# Designing a minibinder against a Streptomyces Sco4008-type repressor

The target is the HTH-type transcriptional repressor Sco4008 C-terminal domain-containing protein from Streptomyces, or possibly one domain of it.

Target sequence: MIDRVLDVGAETVPFDAEDIPGVAGQIFDNLIAHPDLMRLLSWKLLERPGATDQEVATYTAKTTAVAAAQEQGRVEPELGPEDLVAFVLALTQAWFSLTGGMSPTSGSDPWSTRRLARHRDAVVDAVRQITTPHR

Starting minibinder: MTRAERREKARRIREILADDNDFDPELIDEMRRALRALENGDPGAVEPLRRFIEAATDEIPKYV

Modelled complex:
Amino acid sequence: MIDRVLDVGAETVPFDAEDIPGVAGQIFDNLIAHPDLMRLLSWKLLERPGATDQEVATYTAKTTAVAAAQEQGRVEPELGPEDLVAFVLALTQAWFSLTGGMSPTSGSDPWSTRRLARHRDAVVDAVRQITTPHR
Amino acid sequence: MTRAERREKARRIREILADDNDFDPELIDEMRRALRALENGDPGAVEPLRRFIEAATDEIPKYV
């Protein structure tokens, strides 16, 4: 059996419910550095919308960790764990789906190093806002 | 699968196999051969491509 198909230089992103904003930043960095990941995510959405057993297990581990952190008061409990994980992933990917429409009006290159760094900070900050307990 | 459906599926998979990719080089060579065979109507090309895409999809959660 093939041990792995992707020969990436990117590090895996262990899900750390104690630092979900940091996880989001690492995911964004992977997506920028490894365009194949975004191409595969797009293909999967169009061709294979169902999840494999391994995908289910991995995302279940993430939602279980979020639920535990919510019960401990370390993560905002208002969103269900599945919704929270889904929103985090969506925030890390949004720039790839929207920037074609924004480039001419912004007056700057949406893919420049500076603009990407500013966007990364915004993703991390948004994730912090939805994961930090409001009380 | 019709000829048009085979060509469209091959086109979408070819986009995944773009030059700047993170796939194992030996596997990518095999998949490019399978894509050409699929476009030419070889029914034996379907299963290798399916296995490749499923394996790649299983690895995505490691990085996102």

All structures and binding outcomes here are computed predictions, not measurements.

## Tyr63His

What happens when Tyr63, near the end of the binder's third helix, becomes histidine? The mutant is predicted to bind worse and is not kept. The tyrosine lies against the target's Leu6, Val8, Leu37 and neighboring residues. A smaller, more polar ring may cover this greasy patch less well, though the mutant's pose is too uncertain to tell.

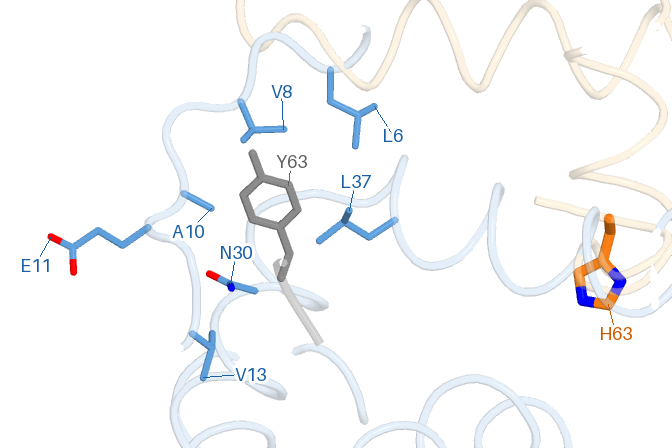
Tyr63His overlaid on the parent pose near target Leu6, Val8 and Leu37, with the old side chain gray, the new one orange and target residues blue. Throughout, dashed lines are the polar contacts of just the one model drawn; the description keeps to bonds found in a majority of the models.

## Asp20Asn

Does the charge on the binder's loop residue Asp20 matter? Asp20Asn comes out about level in the prediction, so the parent sequence stays. Asp20 bonds to the target's Arg39 through its backbone, which asparagine could also do, but the mutant has no reliable pose to confirm this.

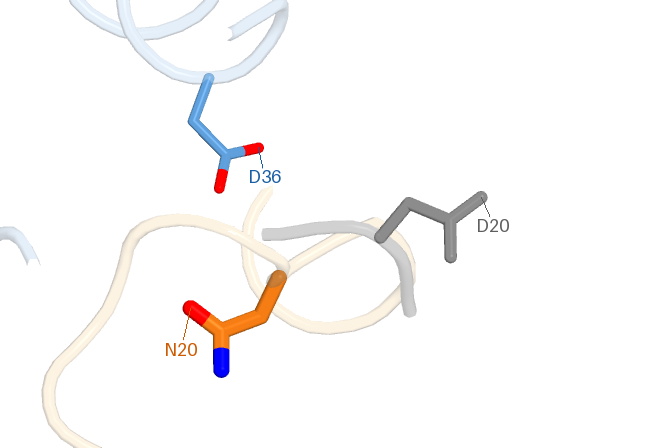
Asp20Asn beside target Asp36.

## Asp58Tyr

How does tyrosine fare in place of Asp58 in the binder's third helix? It comes out ahead in the prediction, and this mutant becomes the parent sequence. The aspartate hydrogen-bonds to the target's Thr52 and touches Gln54. Tyrosine gives up the bond, still touches both residues and reaches the target's Ile2.

The added nonpolar surface may help, but the whole pose also shifts. The binder's Lys9 and Arg12 now meet the target's Trp43, while Arg12 loses its salt bridge to the target's Glu47.

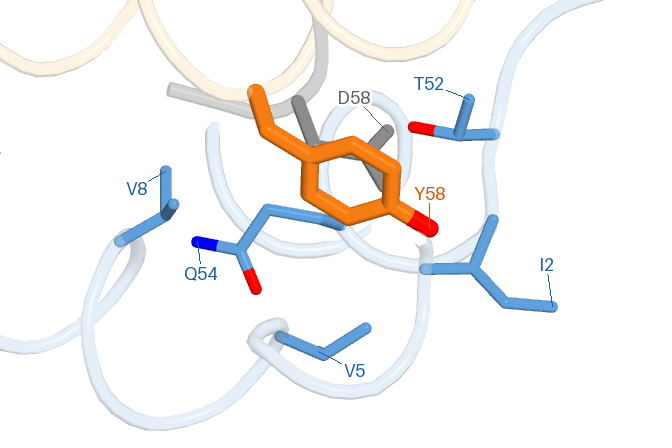
Asp58Tyr with target Ile2, Thr52 and Gln54.

## Asp19Glu

What does lengthening the binder's loop residue Asp19 to glutamate do? The mutant is predicted to bind worse and is dropped. Aspartate forms a salt bridge with the target's Arg39, despite sitting near the like-charged Asp36. Glutamate makes no lasting contact and the pose moves, suggesting that reach matters here as well as charge.

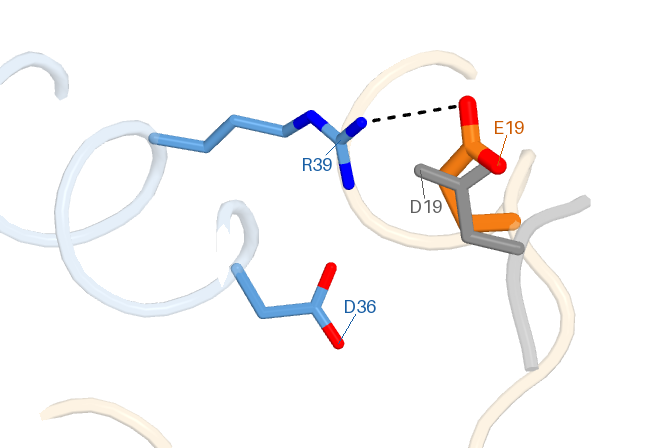
Asp19Glu with target Asp36 and Arg39.

## Ile53Met

What if Ile53, in the binder's third helix, becomes methionine? Predicted binding is about the same, and isoleucine stays. It touches the target's Trp43, Glu47 and Pro49, whereas the flexible methionine touches only Trp43. The contacts do not explain why that loss costs so little.

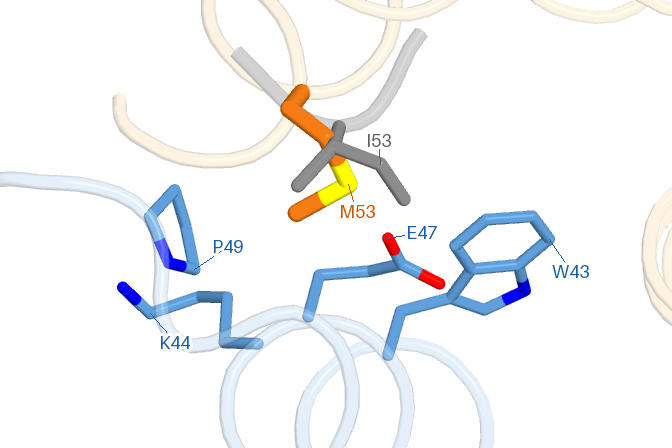
Ile53Met with target Trp43, Lys44, Glu47 and Pro49.

## Val64Lys

How does the target respond to lysine in place of the binder's terminal Val64? The mutant falls far behind in the prediction and is discarded. Valine rests on the target's Ile27, and no dependable pose emerges for lysine. A long, charged side chain probably suits this nonpolar spot poorly.

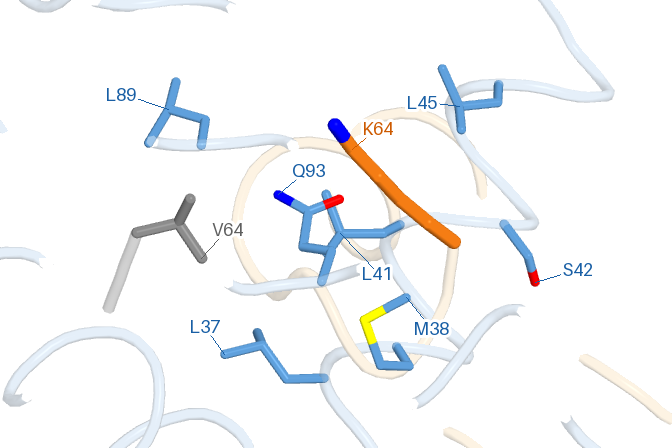
Val64Lys overlaid on the parent pose, with target Leu37, Leu41, Leu89 and Gln93.

## Ala55Asp + Ile60Val + Tyr63Phe

What do these mutations along the binder's third helix do together? The mutant is predicted to bind much worse, with no trustworthy pose, and none is kept. In the parent sequence, Ala55 touches the target's Met1, Ile60 its Leu40, Leu41 and Lys44, and Tyr63 its Asn30, His34 and Leu37. The new charge, the shorter side chain or the missing hydroxyl could each be responsible.

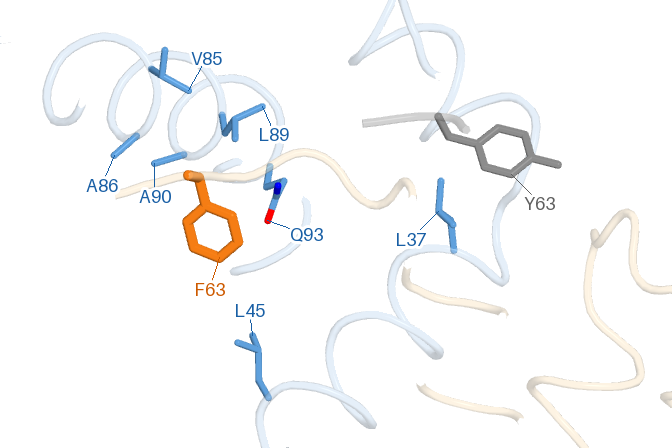
Tyr63Phe overlaid on the parent pose, with target Leu37, Leu45, Leu89 and Gln93.

## Ile53Trp

What about tryptophan at the binder's position 53? This mutant is predicted to bind much better and becomes the parent sequence. Tryptophan keeps isoleucine's contacts with the target's Trp43, Glu47 and Pro49 and adds Leu40 and Lys44. Its broad, rigid ring seems to cover a stretch of target helix that neither isoleucine nor methionine spans.

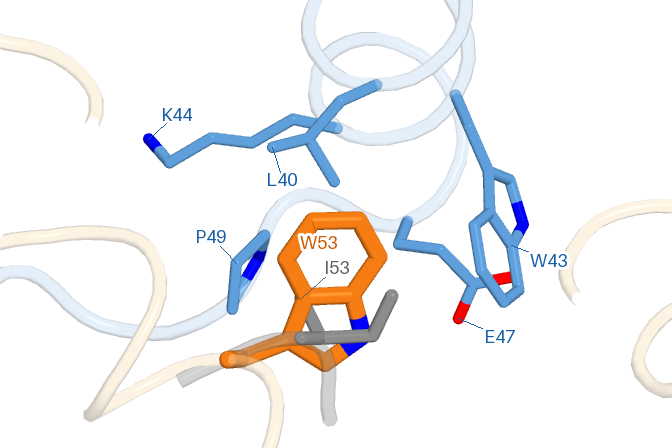
Ile53Trp with target Leu40, Trp43, Lys44, Glu47 and Pro49.

## Ile16Glu + Phe52Lys + Tyr58Leu

What follows from changing Ile16 in the binder's first helix along with Phe52 and Tyr58 in its third? The mutant comes out far behind in the prediction and is set aside. Ile16 lies on the target's Arg39 and Leu40, Phe52 on its Leu40 and Trp43, and Tyr58 on its Gln54. Placing charges around the target's Leu40 is a plausible cause, but the new pose is uncertain and no mutation is tested alone.

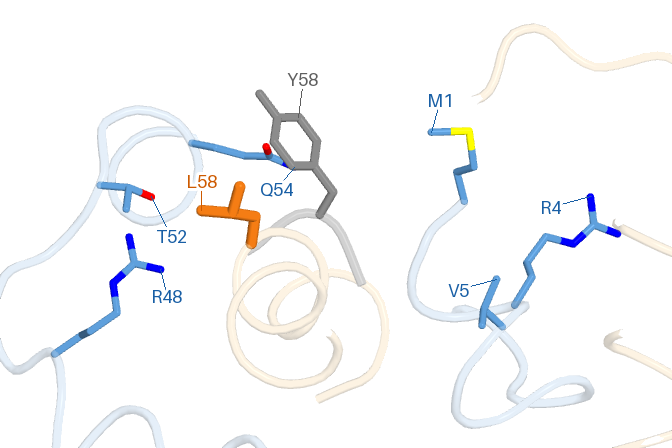
Tyr58Leu with target Arg48, Thr52 and Gln54.

## Glu54Asp

Does it matter if Glu54, in the binder's third helix, shortens to aspartate? The mutant is predicted to bind much worse, so glutamate stays. Neither side chain holds a steady contact with the target. Nearby, however, the binder's Trp53 leaves the target's Pro49, and the binder's Thr57 loses its hydrogen bond to the target's Thr52. Aspartate is a poorer helix former and may unsettle these neighbors.

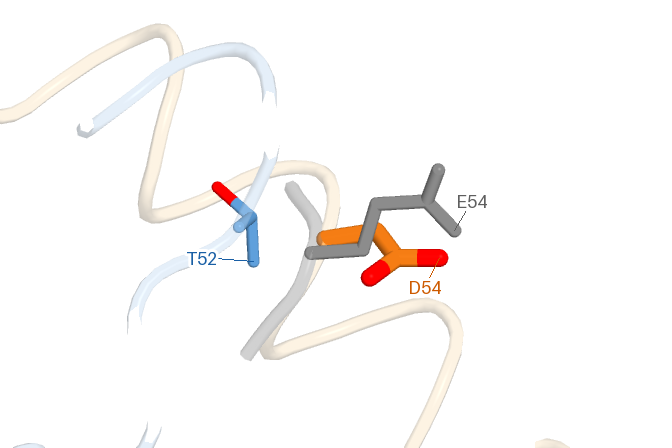
Glu54Asp near target Thr52.

## Trp53Leu

How does leucine compare with the binder's Trp53? It trails far behind in the prediction, and tryptophan is retained. Leucine still touches the target's Trp43, Lys44 and Glu47 but misses Leu40 and Pro49. Together with the isoleucine and methionine results, this suggests that the site rewards a large, flat side chain more than greasiness alone.

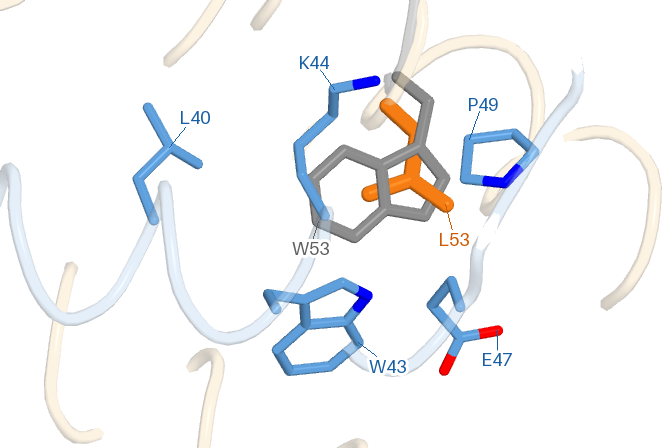
Trp53Leu with target Leu40, Trp43, Lys44, Glu47 and Pro49.

## Lys9Arg + Ile13Tyr + Pro61Ala

What happens when Lys9Arg and Ile13Tyr in the binder's first helix join Pro61Ala in its third? The mutant comes out ahead in the prediction and becomes the parent sequence. Arg9 keeps lysine's contact with the target's Trp43 and its salt bridge to Glu47, and now also lies against that glutamate. Tyr13 touches Trp43 as isoleucine does and adds a hydrogen bond to Glu47.

Ala61 trades proline's contacts with the target's Thr12, Val13 and Thr58 for Gln54. A closer fit around Glu47 may help, as may removing proline from a helix, but the credit cannot be divided.

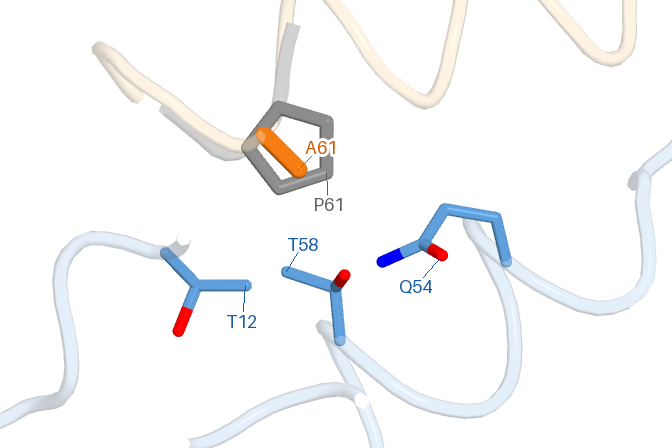
Pro61Ala with target Thr12, Gln54 and Thr58.

## Arg12Gln

What if Arg12, in the binder's first helix, becomes glutamine? The mutant is predicted to bind worse and is not adopted. Both residues touch the target's Trp43, though the binder's Asp20 loses a backbone hydrogen bond to the target's Asp36. Arginine's positive charge may interact favorably with the tryptophan ring, something glutamine cannot match.

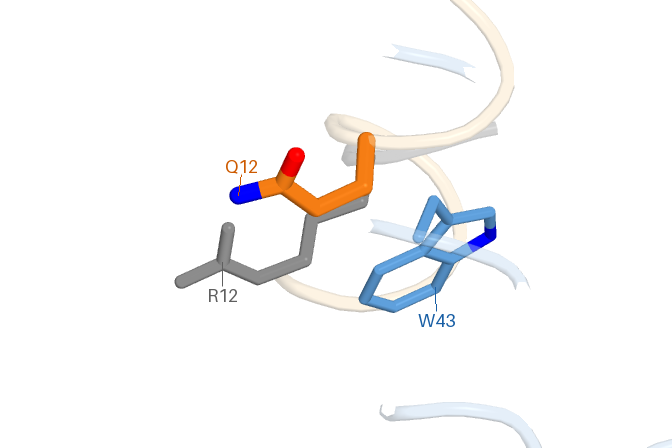
Arg12Gln against target Trp43.

## Glu54Asp + Thr57Gly + Tyr58Asn

How does the binder fare with this cluster of mutations in its third helix? It falls far behind in the prediction, and the parent sequence stands. Asp54 gains a salt bridge to the target's Arg48, and Asn58 hydrogen-bonds to the target's Thr52 and Glu55. Gly57, however, loses threonine's bond to Thr52 and only grazes the target's Lys44 and Glu55.

The pose shifts, taking the binder's Arg9 and Tyr13 off the target's Trp43. All the new residues are weak helix formers, and Glu54Asp alone is already costly in an earlier parent sequence, so the others' share is unclear.

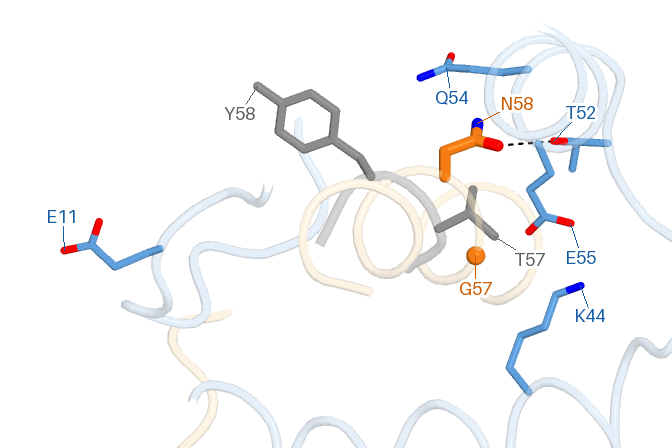
Thr57Gly and Tyr58Asn with target Lys44, Thr52, Gln54 and Glu55.

## Val64Gln

What does glutamine do in place of the binder's Val64? The mutant is predicted to bind worse, so valine remains. Valine touches the target's Ile27 and makes a backbone hydrogen bond to the target's Lys62. Glutamine loses both and meets the target's Leu89 instead. As with lysine, a longer polar side chain seems a poor match here.

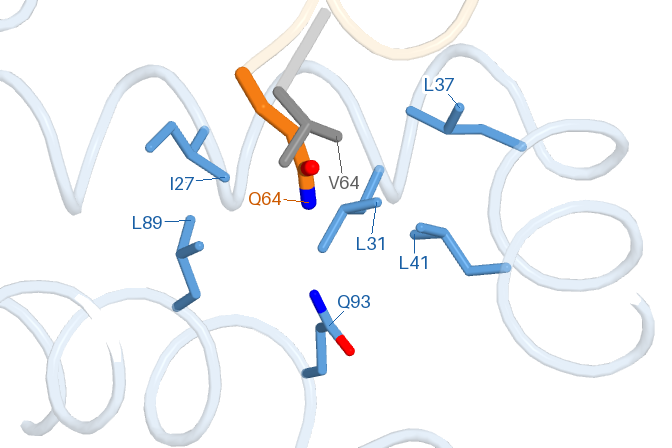
Val64Gln with target Ile27, Leu31, Leu89 and Gln93.

## Arg12Gln + Ile16Val + Leu27Phe

What results when Arg12Gln and Ile16Val in the binder's first helix accompany Leu27Phe in its second? The mutant lands far behind in the prediction and is dropped. Gln12 now only brushes the target's Trp43 and Glu47, while Val16 keeps Trp43 but loses the target's Arg39 and Leu40. Phe27 reaches Leu40, where leucine has no stable contact. The loss exceeds that of Arg12Gln alone, so the other mutations probably add to it, singly or jointly.

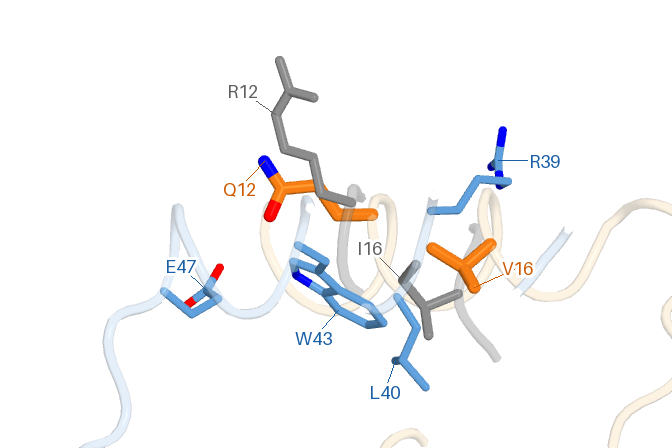
Ile16Val and Arg12Gln with target Arg39, Leu40, Trp43 and Glu47.

## Ile60Thr

How does threonine compare with Ile60 in the binder's third helix? The mutant is predicted to bind much worse and is not kept. Threonine still touches the target's Leu40 and Leu41 and even adds Leu37, but it places a hydroxyl among leucines, which is probably unfavorable. The binder's Thr57 also loses its hydrogen bond to the target's Thr52.

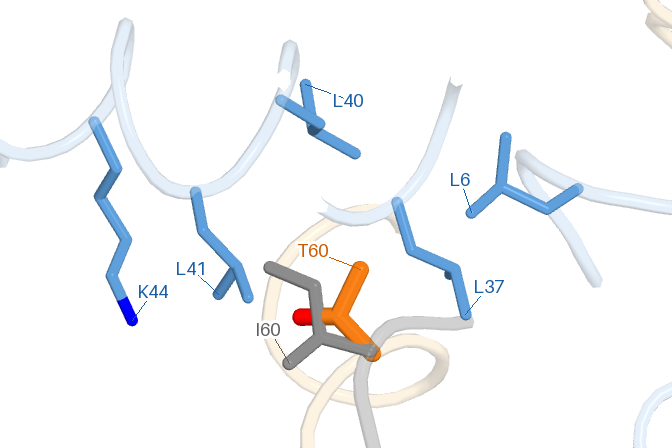
Ile60Thr with target Leu37, Leu40 and Leu41.

## Arg50Leu

What happens when Arg50, in the binder's third helix, becomes leucine? The mutant comes out behind in the prediction, leaving the parent sequence unchanged. Arginine has no persistent target contact, while leucine touches the target's Arg48. The binder's Trp53 also moves from the target's Pro49 to Arg48, as it does with Glu54Asp alone. That displacement may explain the loss.

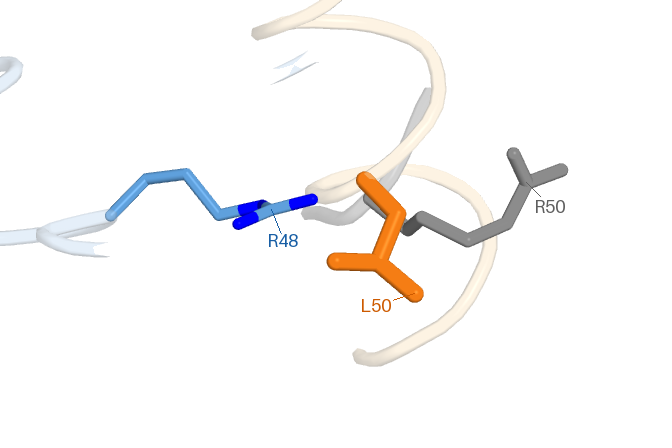
Arg50Leu beside target Arg48.

## The resulting design

The best design carries Lys9Arg + Ile13Tyr + Ile53Trp + Asp58Tyr + Pro61Ala. It is predicted to bind much better than the starting minibinder, and its interface is modelled with confidence.

Final sequence: MTRAERRERARRYREILADDNDFDPELIDEMRRALRALENGDPGAVEPLRRFWEAATYEIAKYV

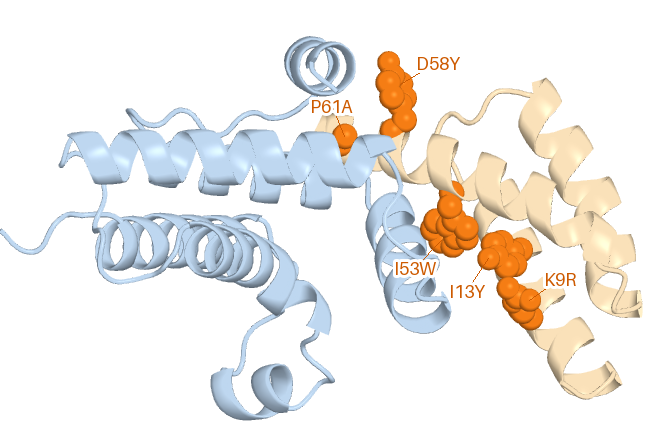
The final complex, with the target pale blue, the binder pale orange and side chains that differ from the start as orange spheres.

## What this target wants

The predictions favor broad coverage of the target helix bearing Leu40, Trp43, Lys44 and Glu47. A large aromatic at binder position 53 is the clearest gain, with tryptophan reaching from the target's Leu40 to Pro49. The binder's Ile16, Phe52 and Ile60 add nonpolar cover around the target's Leu40. Its Arg9, Arg12 and Tyr13 surround the target's Trp43, with Arg9 and Tyr13 also bonding to Glu47, though those two are tested only within a combination.

Toward the edges, the predictions favor the binder's short Asp19 for the target's Arg39, Tyr58 beside the target's Gln54, Tyr63 on its Leu37 and a compact, nonpolar Val64 on its Ile27.

They disfavor polar or charged replacements at binder positions 60 and 64, histidine at 63, glutamine at 12 and smaller side chains at 53. They also favor keeping the binder's Arg50 and Glu54, which touch the target little but may help keep Trp53 in place. New contacts do not appear to make up for disturbing that central packing.